# A helical minibinder for a streptococcal ASCH domain protein

The binder covers a mixed surface on an ASCH domain-containing protein from Streptococcus. Loops supply a tryptophan, a threonine, prolines and a valine, while nearby strands and helices add polar and charged groups, including arginine and lysine. The 92-residue minibinder meets this surface mainly with its first two helices.

Target sequence: MINQSNNIPLMSFWPQVYNKILDGEKLLEYRRVFPKNCKCAFMYISTPVKAISGIIYFDNILHLDNLIGQFDEQTETRINNYLDKYHYAGTIKAIQKINPITLEELRNGVPNFTVPQSYLYIDNYPALKDFIFKNLILDGDIITNNLEDILPDKLCK

Starting binder sequence: MSELFDEKLSKIYGKVFSFLKKNVPDEDVAAWLMDQFDDLLTGHFKEIVKENGGEGFSDEELVKYLEQAYEKALKELKAQVKKQKEIEAKEQ

Predicted structure:
């Protein structure tokens, strides 16, 4: 269970990406920048959803640059292609749906709230942190992924 | 709103998603820009509806107004994407 002692980021996701994570189809999340040592994050889902709708749990944050030379030539080619846009891959351990905390609710309940142009750490925004946890209602069971043997077969695809 | 309107809106969101995915590599920035686009689209749509009497429109008329709002919002979005690219170039 998520708790307030972690330095938890708020990260933005496309609705299509969110749905692929919920379905277990997407097991790795690729970003140019990634919150350091991130174990979990609140998920803001963009238009048309416009709400914090889940919590994503990461098992490991891979530096794609550091994986060069560790796999066969076909895998290395895939990594190099991804390095044009991305430098990090988070393996997705689990996802927890929550009752959506809408952008309208956030704007009304958190002074000067705006959707971040980059991830933020909610510990740096006490009013936001308090609002999220006050309104946090888990929706159903946590959905866990089997991350055995996903590397290198699923990497950079 | 009608099924026709919803289909057009979904198509607009799909086009903007494709544009942003291609042109804005940082997913957090792209998600922010998508929300900015939605605010612009909604604002222009409401303005056009008000200018044309505010009520009593057929489904085809509402789709036409949505298309007009899309054209305006897309122009503004492209300007925001250009500005974002300039900011990112300075930060390297």

Initially, the binder's helix 1 lies against the target's Trp14, Gln16, Thr47 and Pro48. Helix 2 also meets Trp14 and Thr47, reaches Val115 and Gln117, and offers acidic side chains to the target's Arg31, Lys50 and Arg107.

All structures and effects described here come from computation, not from experiment. Each step mutates the binder and compares the result with the parent sequence, the best design up to that point.

## Step 1: Ala30→Asn and Met34→Gln

Together, these helix 2 mutations are predicted to be highly damaging. In the parent sequence both residues rest against the target's Trp14, and Met34 also touches Thr47. The variant cannot be placed confidently on the target. Polar amides may suit this nonpolar contact poorly, but their separate effects are unknown.

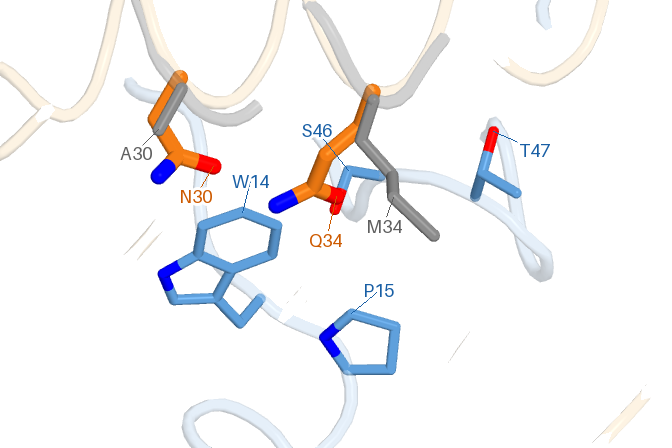
Ala30→Asn and Met34→Gln, overlaid on the parent's pose near Trp14 and Thr47, with old side chains gray, new ones orange and target residues blue. In every panel, a dashed line is a polar contact in that particular model; the description keeps to bonds found in a majority of the models.

## Step 2: Tyr13→Arg

Tyr13→Arg gives a much poorer predicted binder. The helix 1 tyrosine lies against the target's Thr47 and Pro48, and with arginine no reliable pose emerges. Aromatic rings stack well on proline, so a flexible, charged chain is probably an inadequate substitute.

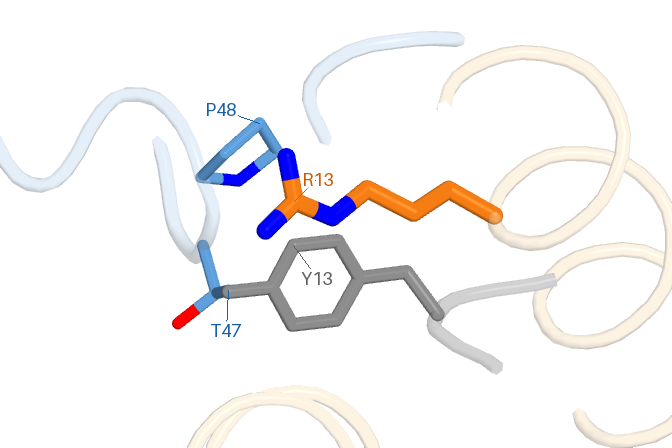
Tyr13→Arg beside the target's Thr47 and Pro48.

## Step 3: Ala30→Gly

This mutation is predicted to strengthen binding, and it enters the parent sequence. Alanine presses against the target's Trp14, whereas glycine only grazes it, and the binder's Glu27 loses its salt bridge to the target's Arg31. Those losses do not explain a gain. Possibly, removing the methyl group lets helix 2 settle more comfortably beside the ring.

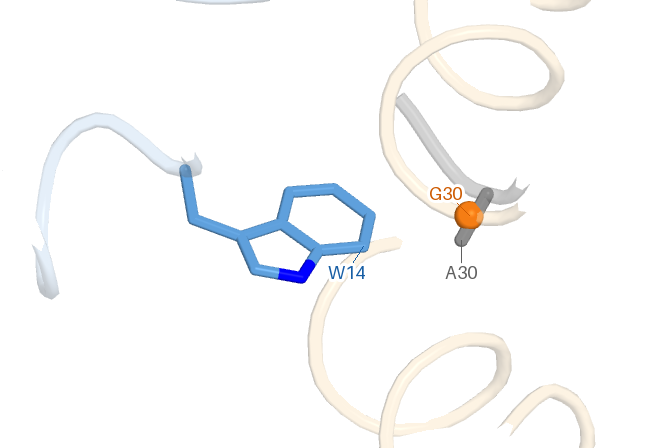
Ala30→Gly next to the target's Trp14.

## Step 4: Asp35→Asn

Asp35→Asn is predicted to weaken binding severely. From helix 2, the aspartate hydrogen-bonds to the target's Tyr44 and to both the side chain and backbone of Thr47, while touching Ser46. The variant has no dependable pose. Asparagine is almost the same size, but lacks the charge and replaces an acceptor oxygen with a donor group, which suggests that this site needs a carboxylate.

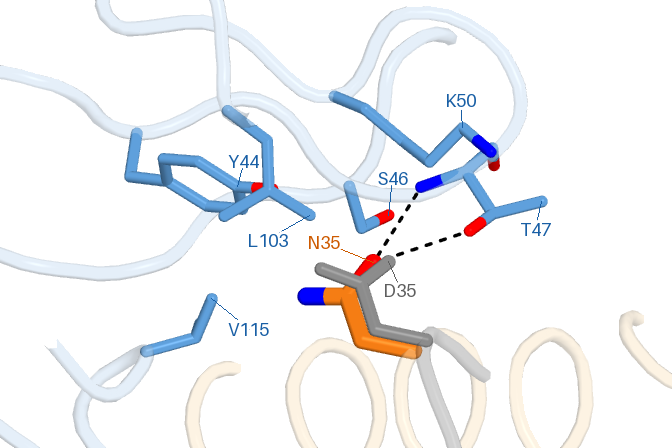
Asp35→Asn among target residues including Tyr44, Ser46 and Thr47.

## Step 5: Glu27→Tyr

The Glu27→Tyr variant is a poorer predicted binder. Early in helix 2, the glutamate contacts the target's Trp14 and Arg31, close to the like-charged Glu29. Tyrosine removes that repulsion, spreads onto the target's Phe13, Val17 and Glu29, and hydrogen-bonds to Trp14 through its backbone. Meanwhile, the binder's Asp28 trades a hydrogen bond to the target's Ser12 backbone for one to Ser118. The broader contact does not pay off, perhaps because an acid is preferable beside Arg31.

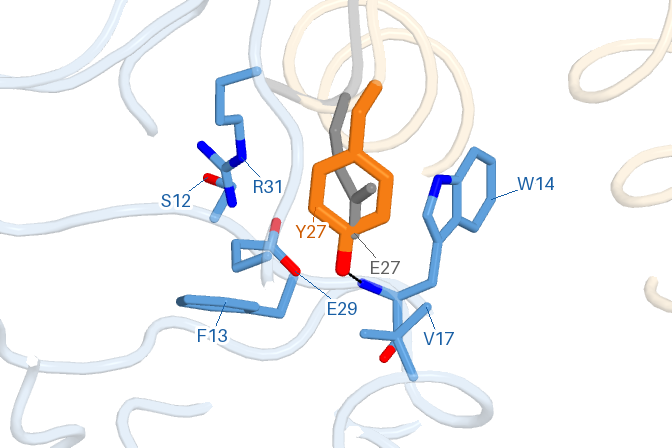
Glu27→Tyr with the target's Phe13, Trp14, Val17, Glu29 and Arg31.

## Step 6: Ala31→Gln

The prediction for Ala31→Gln is strongly damaging. This helix 2 alanine makes only light contact with the target's Ser12, Trp14 and Ser46, and glutamine leaves the complex without a trustworthy model. Light contact need not mean spare room: a longer side chain probably crowds this spot.

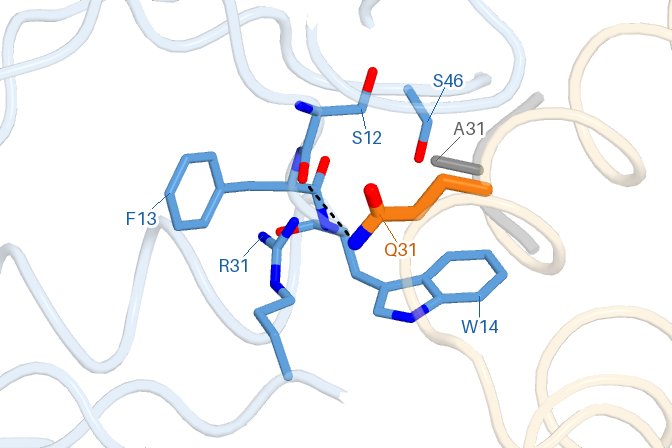
Ala31→Gln near the target's Ser12, Trp14 and Ser46.

## Step 7: Lys21→Glu

Reversing this helix 1 charge is predicted to be advantageous, and Glu21 joins Gly30 in the parent sequence. Lysine brushes the target's Trp14; glutamate brushes both Trp14 and Lys85. The binder's Glu27 regains its salt bridge to the target's Arg31, although Asp26 loses one to the target's Arg32, and the binder's Trp32 loses contact with Pro116 and a hydrogen bond to the Val115 backbone. With such mixed changes, a better charge match to this largely basic surface is only a tentative explanation.

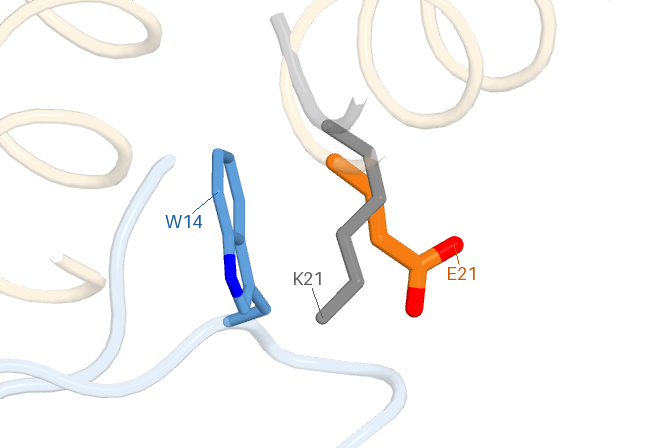
Lys21→Glu beside the target's Trp14.

## Step 8: Tyr13→Glu

Glutamate at position 13 is predicted to weaken binding. It scarcely reaches the target's Thr47 and Pro48, which tyrosine covers. Since both charges have now fared worse here, the likely common cause is loss of the ring.

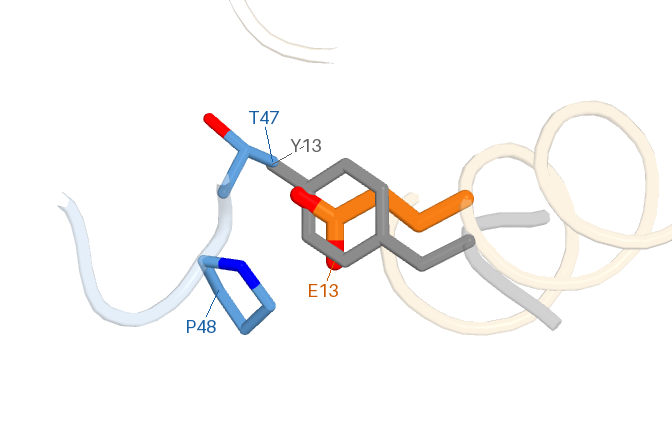
Tyr13→Glu beside the target's Thr47 and Pro48.

## Step 9: Tyr13→Lys and Asp39→Gln

This pair makes a far poorer predicted binder. It removes the ring from the target's Thr47 and Pro48, along with the acid in helix 2 that forms a salt bridge to Lys50, and no convincing pose remains. The result agrees with the earlier Tyr13 mutations, so it says little about Asp39 alone.

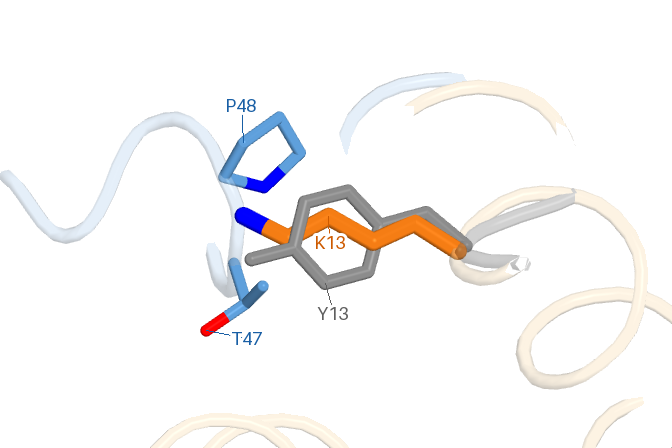
Tyr13→Lys, overlaid on the parent's pose at the target's Thr47 and Pro48.

## Step 10: Leu20→Gln

Leu20→Gln is predicted to be very damaging. The helix 1 leucine sits against the target's Trp14, while the glutamine variant cannot be positioned with confidence. An amide probably makes a poor cover for the ring, since burying it costs hydrogen bonds to water.

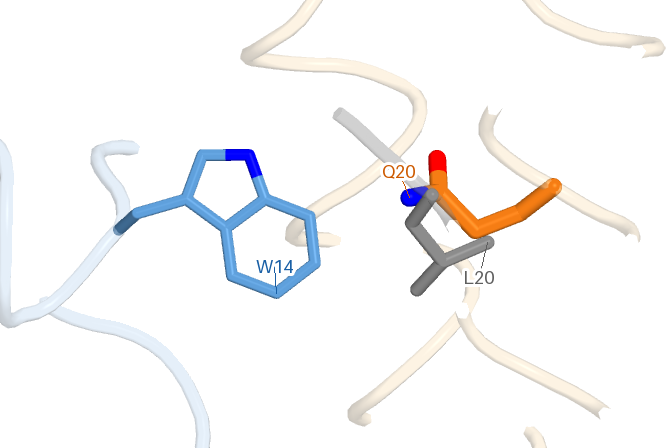
Leu20→Gln next to the target's Trp14.

## Step 11: Glu27→Arg

With arginine at position 27, the design is a poorer predicted binder. The parent's glutamate touches the target's Phe13, Trp14 and Val17, hydrogen-bonds to the Trp14 backbone and forms a salt bridge with Arg31. Arginine pairs with the target's Glu29 instead and still touches Arg31, but gives up the other contacts and approaches the target's positive Lys26. As with tyrosine, relieving the repulsion from Glu29 apparently cannot make up for losing the acid.

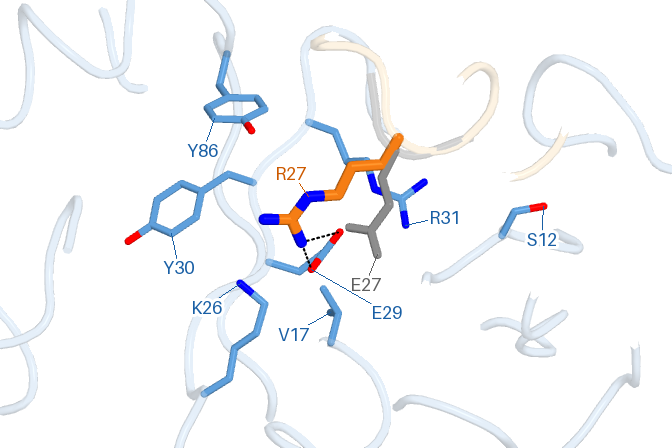
Glu27→Arg near the target's Lys26, Glu29 and Arg31.

## Step 12: Trp32→Tyr

Trp32→Tyr is predicted to be tolerated, with essentially no change, so the parent sequence keeps tryptophan. Either ring on helix 2 leans against the target's Val115 and Gln117, and the smaller one seems sufficient. The binder's Asp39 gains a salt bridge to the target's Arg107, without evident benefit.

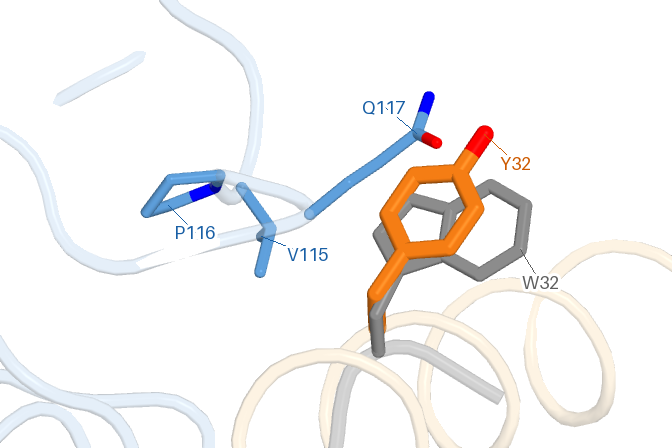
Trp32→Tyr against the target's Val115, Pro116 and Gln117.

## Step 13: Phe17→Tyr and Asp28→Gly

The double mutant is a much better predicted binder and becomes the parent sequence. In helix 1, Phe17 contacts the target's Trp14 and Gln16. Tyrosine keeps those contacts, adds Pro15 and Thr47, and hydrogen-bonds to Ser46 and the Thr47 backbone, as its extra hydroxyl allows.

In helix 2, Asp28 forms a salt bridge with the target's Arg31 and hydrogen bonds to the Ser12 and Tyr119 backbones. Glycine gives these up and only skims the surface. However, the binder's backbone gains hydrogen bonds from Glu27 to the target's Trp14 and from Val29 to the Gln117 backbone. Tyrosine may anchor helix 1 while glycine lets helix 2 draw closer, but neither mutation is tested alone.

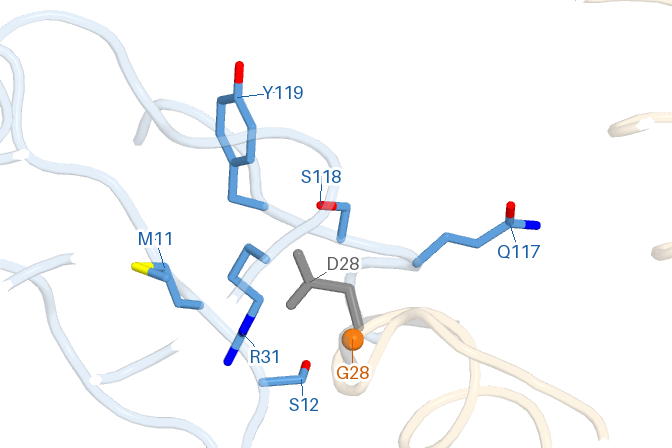
Asp28→Gly near the target's Ser12, Arg31, Gln117, Ser118 and Tyr119.

## Step 14: Val29→Ile

This helix 2 mutation is predicted to be neutral, and valine stays. Both residues make the same backbone-to-backbone hydrogen bond with the target's Gln117. That bond does not involve the side chain, which probably explains why an extra carbon matters so little.

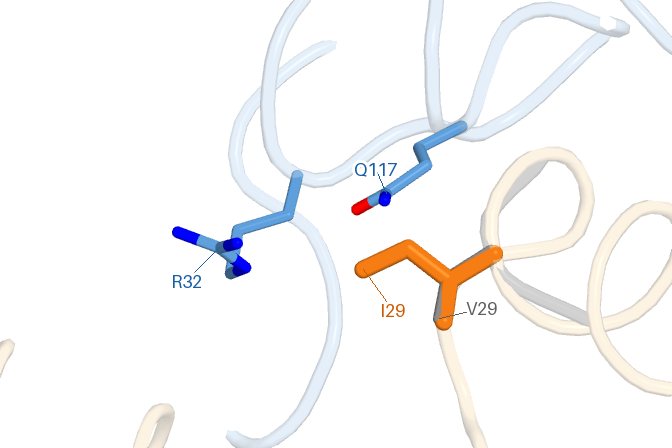
Val29→Ile near the target's Arg32 and Gln117.

## Step 15: Glu21→Ile and Gly30→Gln

These two mutations are predicted to weaken binding greatly. In the parent sequence, Glu21 now rests on the target's Trp14 and Gly30 lightly touches it; the variant yields no credible pose. Crowding at position 30 would fit both the gain with glycine and the loss with the asparagine-containing pair, but removing the acid at position 21 could also contribute.

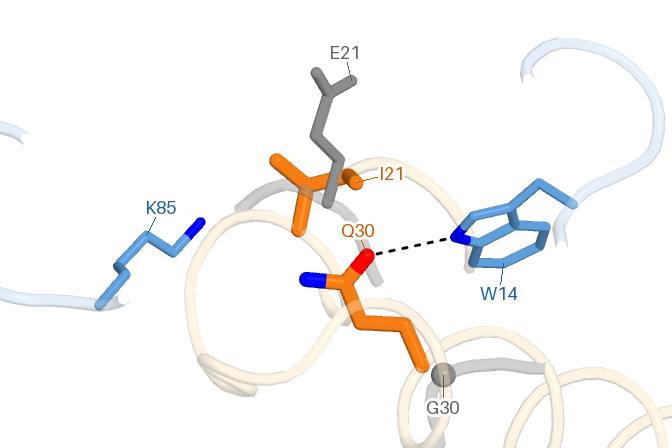
Glu21→Ile and Gly30→Gln with the target's Trp14 and Lys85.

## Step 16: Asp38→Gly

Asp38→Gly produces a far poorer predicted binder. The helix 2 aspartate lies against the target's Thr47 and forms a salt bridge with Lys50, whereas glycine retains only a faint touch on Thr47. The binder's Tyr17 also loses its Pro15 contact and its hydrogen bonds to Ser46 and Thr47. New contacts from the binder's Ala31 to the target's Phe13, and from Met34 to Ser46, do not compensate. Asp38 may therefore help hold both helices in position.

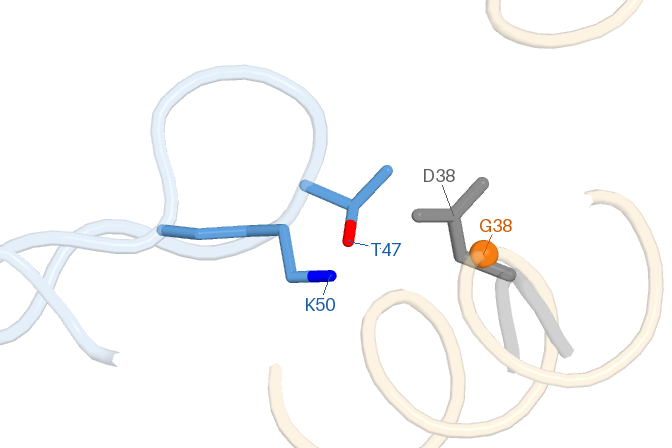
Asp38→Gly beside the target's Thr47 and Lys50.

## Step 17: Asp26→Arg

This mutation, in the loop before helix 2, is predicted to be severely damaging. Aspartate sits at the fringe of the target's Arg31, Arg32, Gln117 and Ser118, while arginine puts a positive charge close to Arg32. The binder's neighboring Glu27 loses its contact with the target's Phe13 and its hydrogen bonds with Trp14. Repulsion plausibly displaces this end of the helix.

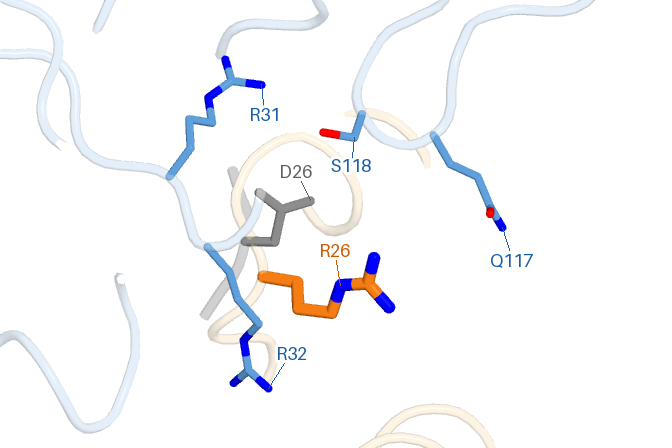
Asp26→Arg near the target's Arg31, Arg32, Gln117 and Ser118.

## The resulting design

The best design comes from step 13 and carries Phe17→Tyr, Lys21→Glu, Asp28→Gly and Ala30→Gly. It is a much better predicted binder than the starting design, and its interface is modelled with confidence.

Final binder sequence: MSELFDEKLSKIYGKVYSFLEKNVPDEGVGAWLMDQFDDLLTGHFKEIVKENGGEGFSDEELVKYLEQAYEKALKELKAQVKKQKEIEAKEQ

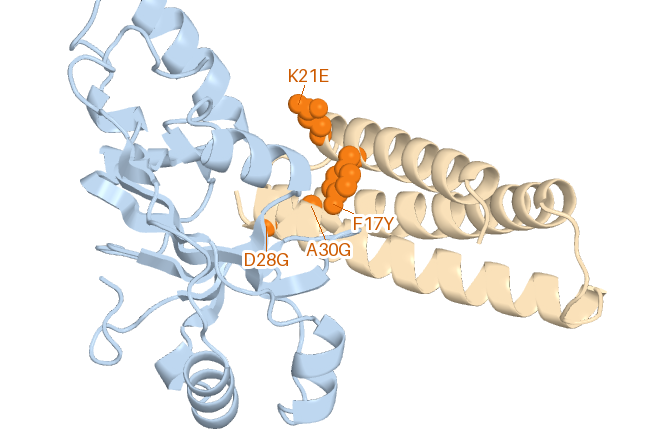
The final complex, with the target pale blue, the binder pale orange and side chains that differ from the start as orange spheres.

## What this target wants from a binder

The predictions favor nonpolar and aromatic cover for the target's Trp14, Thr47 and Pro48, supplied by the binder's Tyr13, Leu20 and Tyr17. The last also adds hydrogen bonds, although its benefit is seen only together with Gly28. Against the target's Val115 and Gln117, tryptophan and tyrosine serve equally at binder position 32, as do valine and isoleucine at position 29.

They also favor well-placed acids on the binder: Asp35 for the target's Tyr44 and Thr47, Asp38 for Lys50, and Glu27 for Arg31. Glutamate is preferred to lysine at position 21. Where helix 2 passes close to the target, small residues fare best, with glycine at 30, alanine at 31 and, less certainly, glycine at 28.

The changes predicted to be worth avoiding are charged replacements for Tyr13, a polar amide at 20, bulk at 31 and probably 30, loss of the carboxylate at 35 or 38, and arginine at 26 or 27.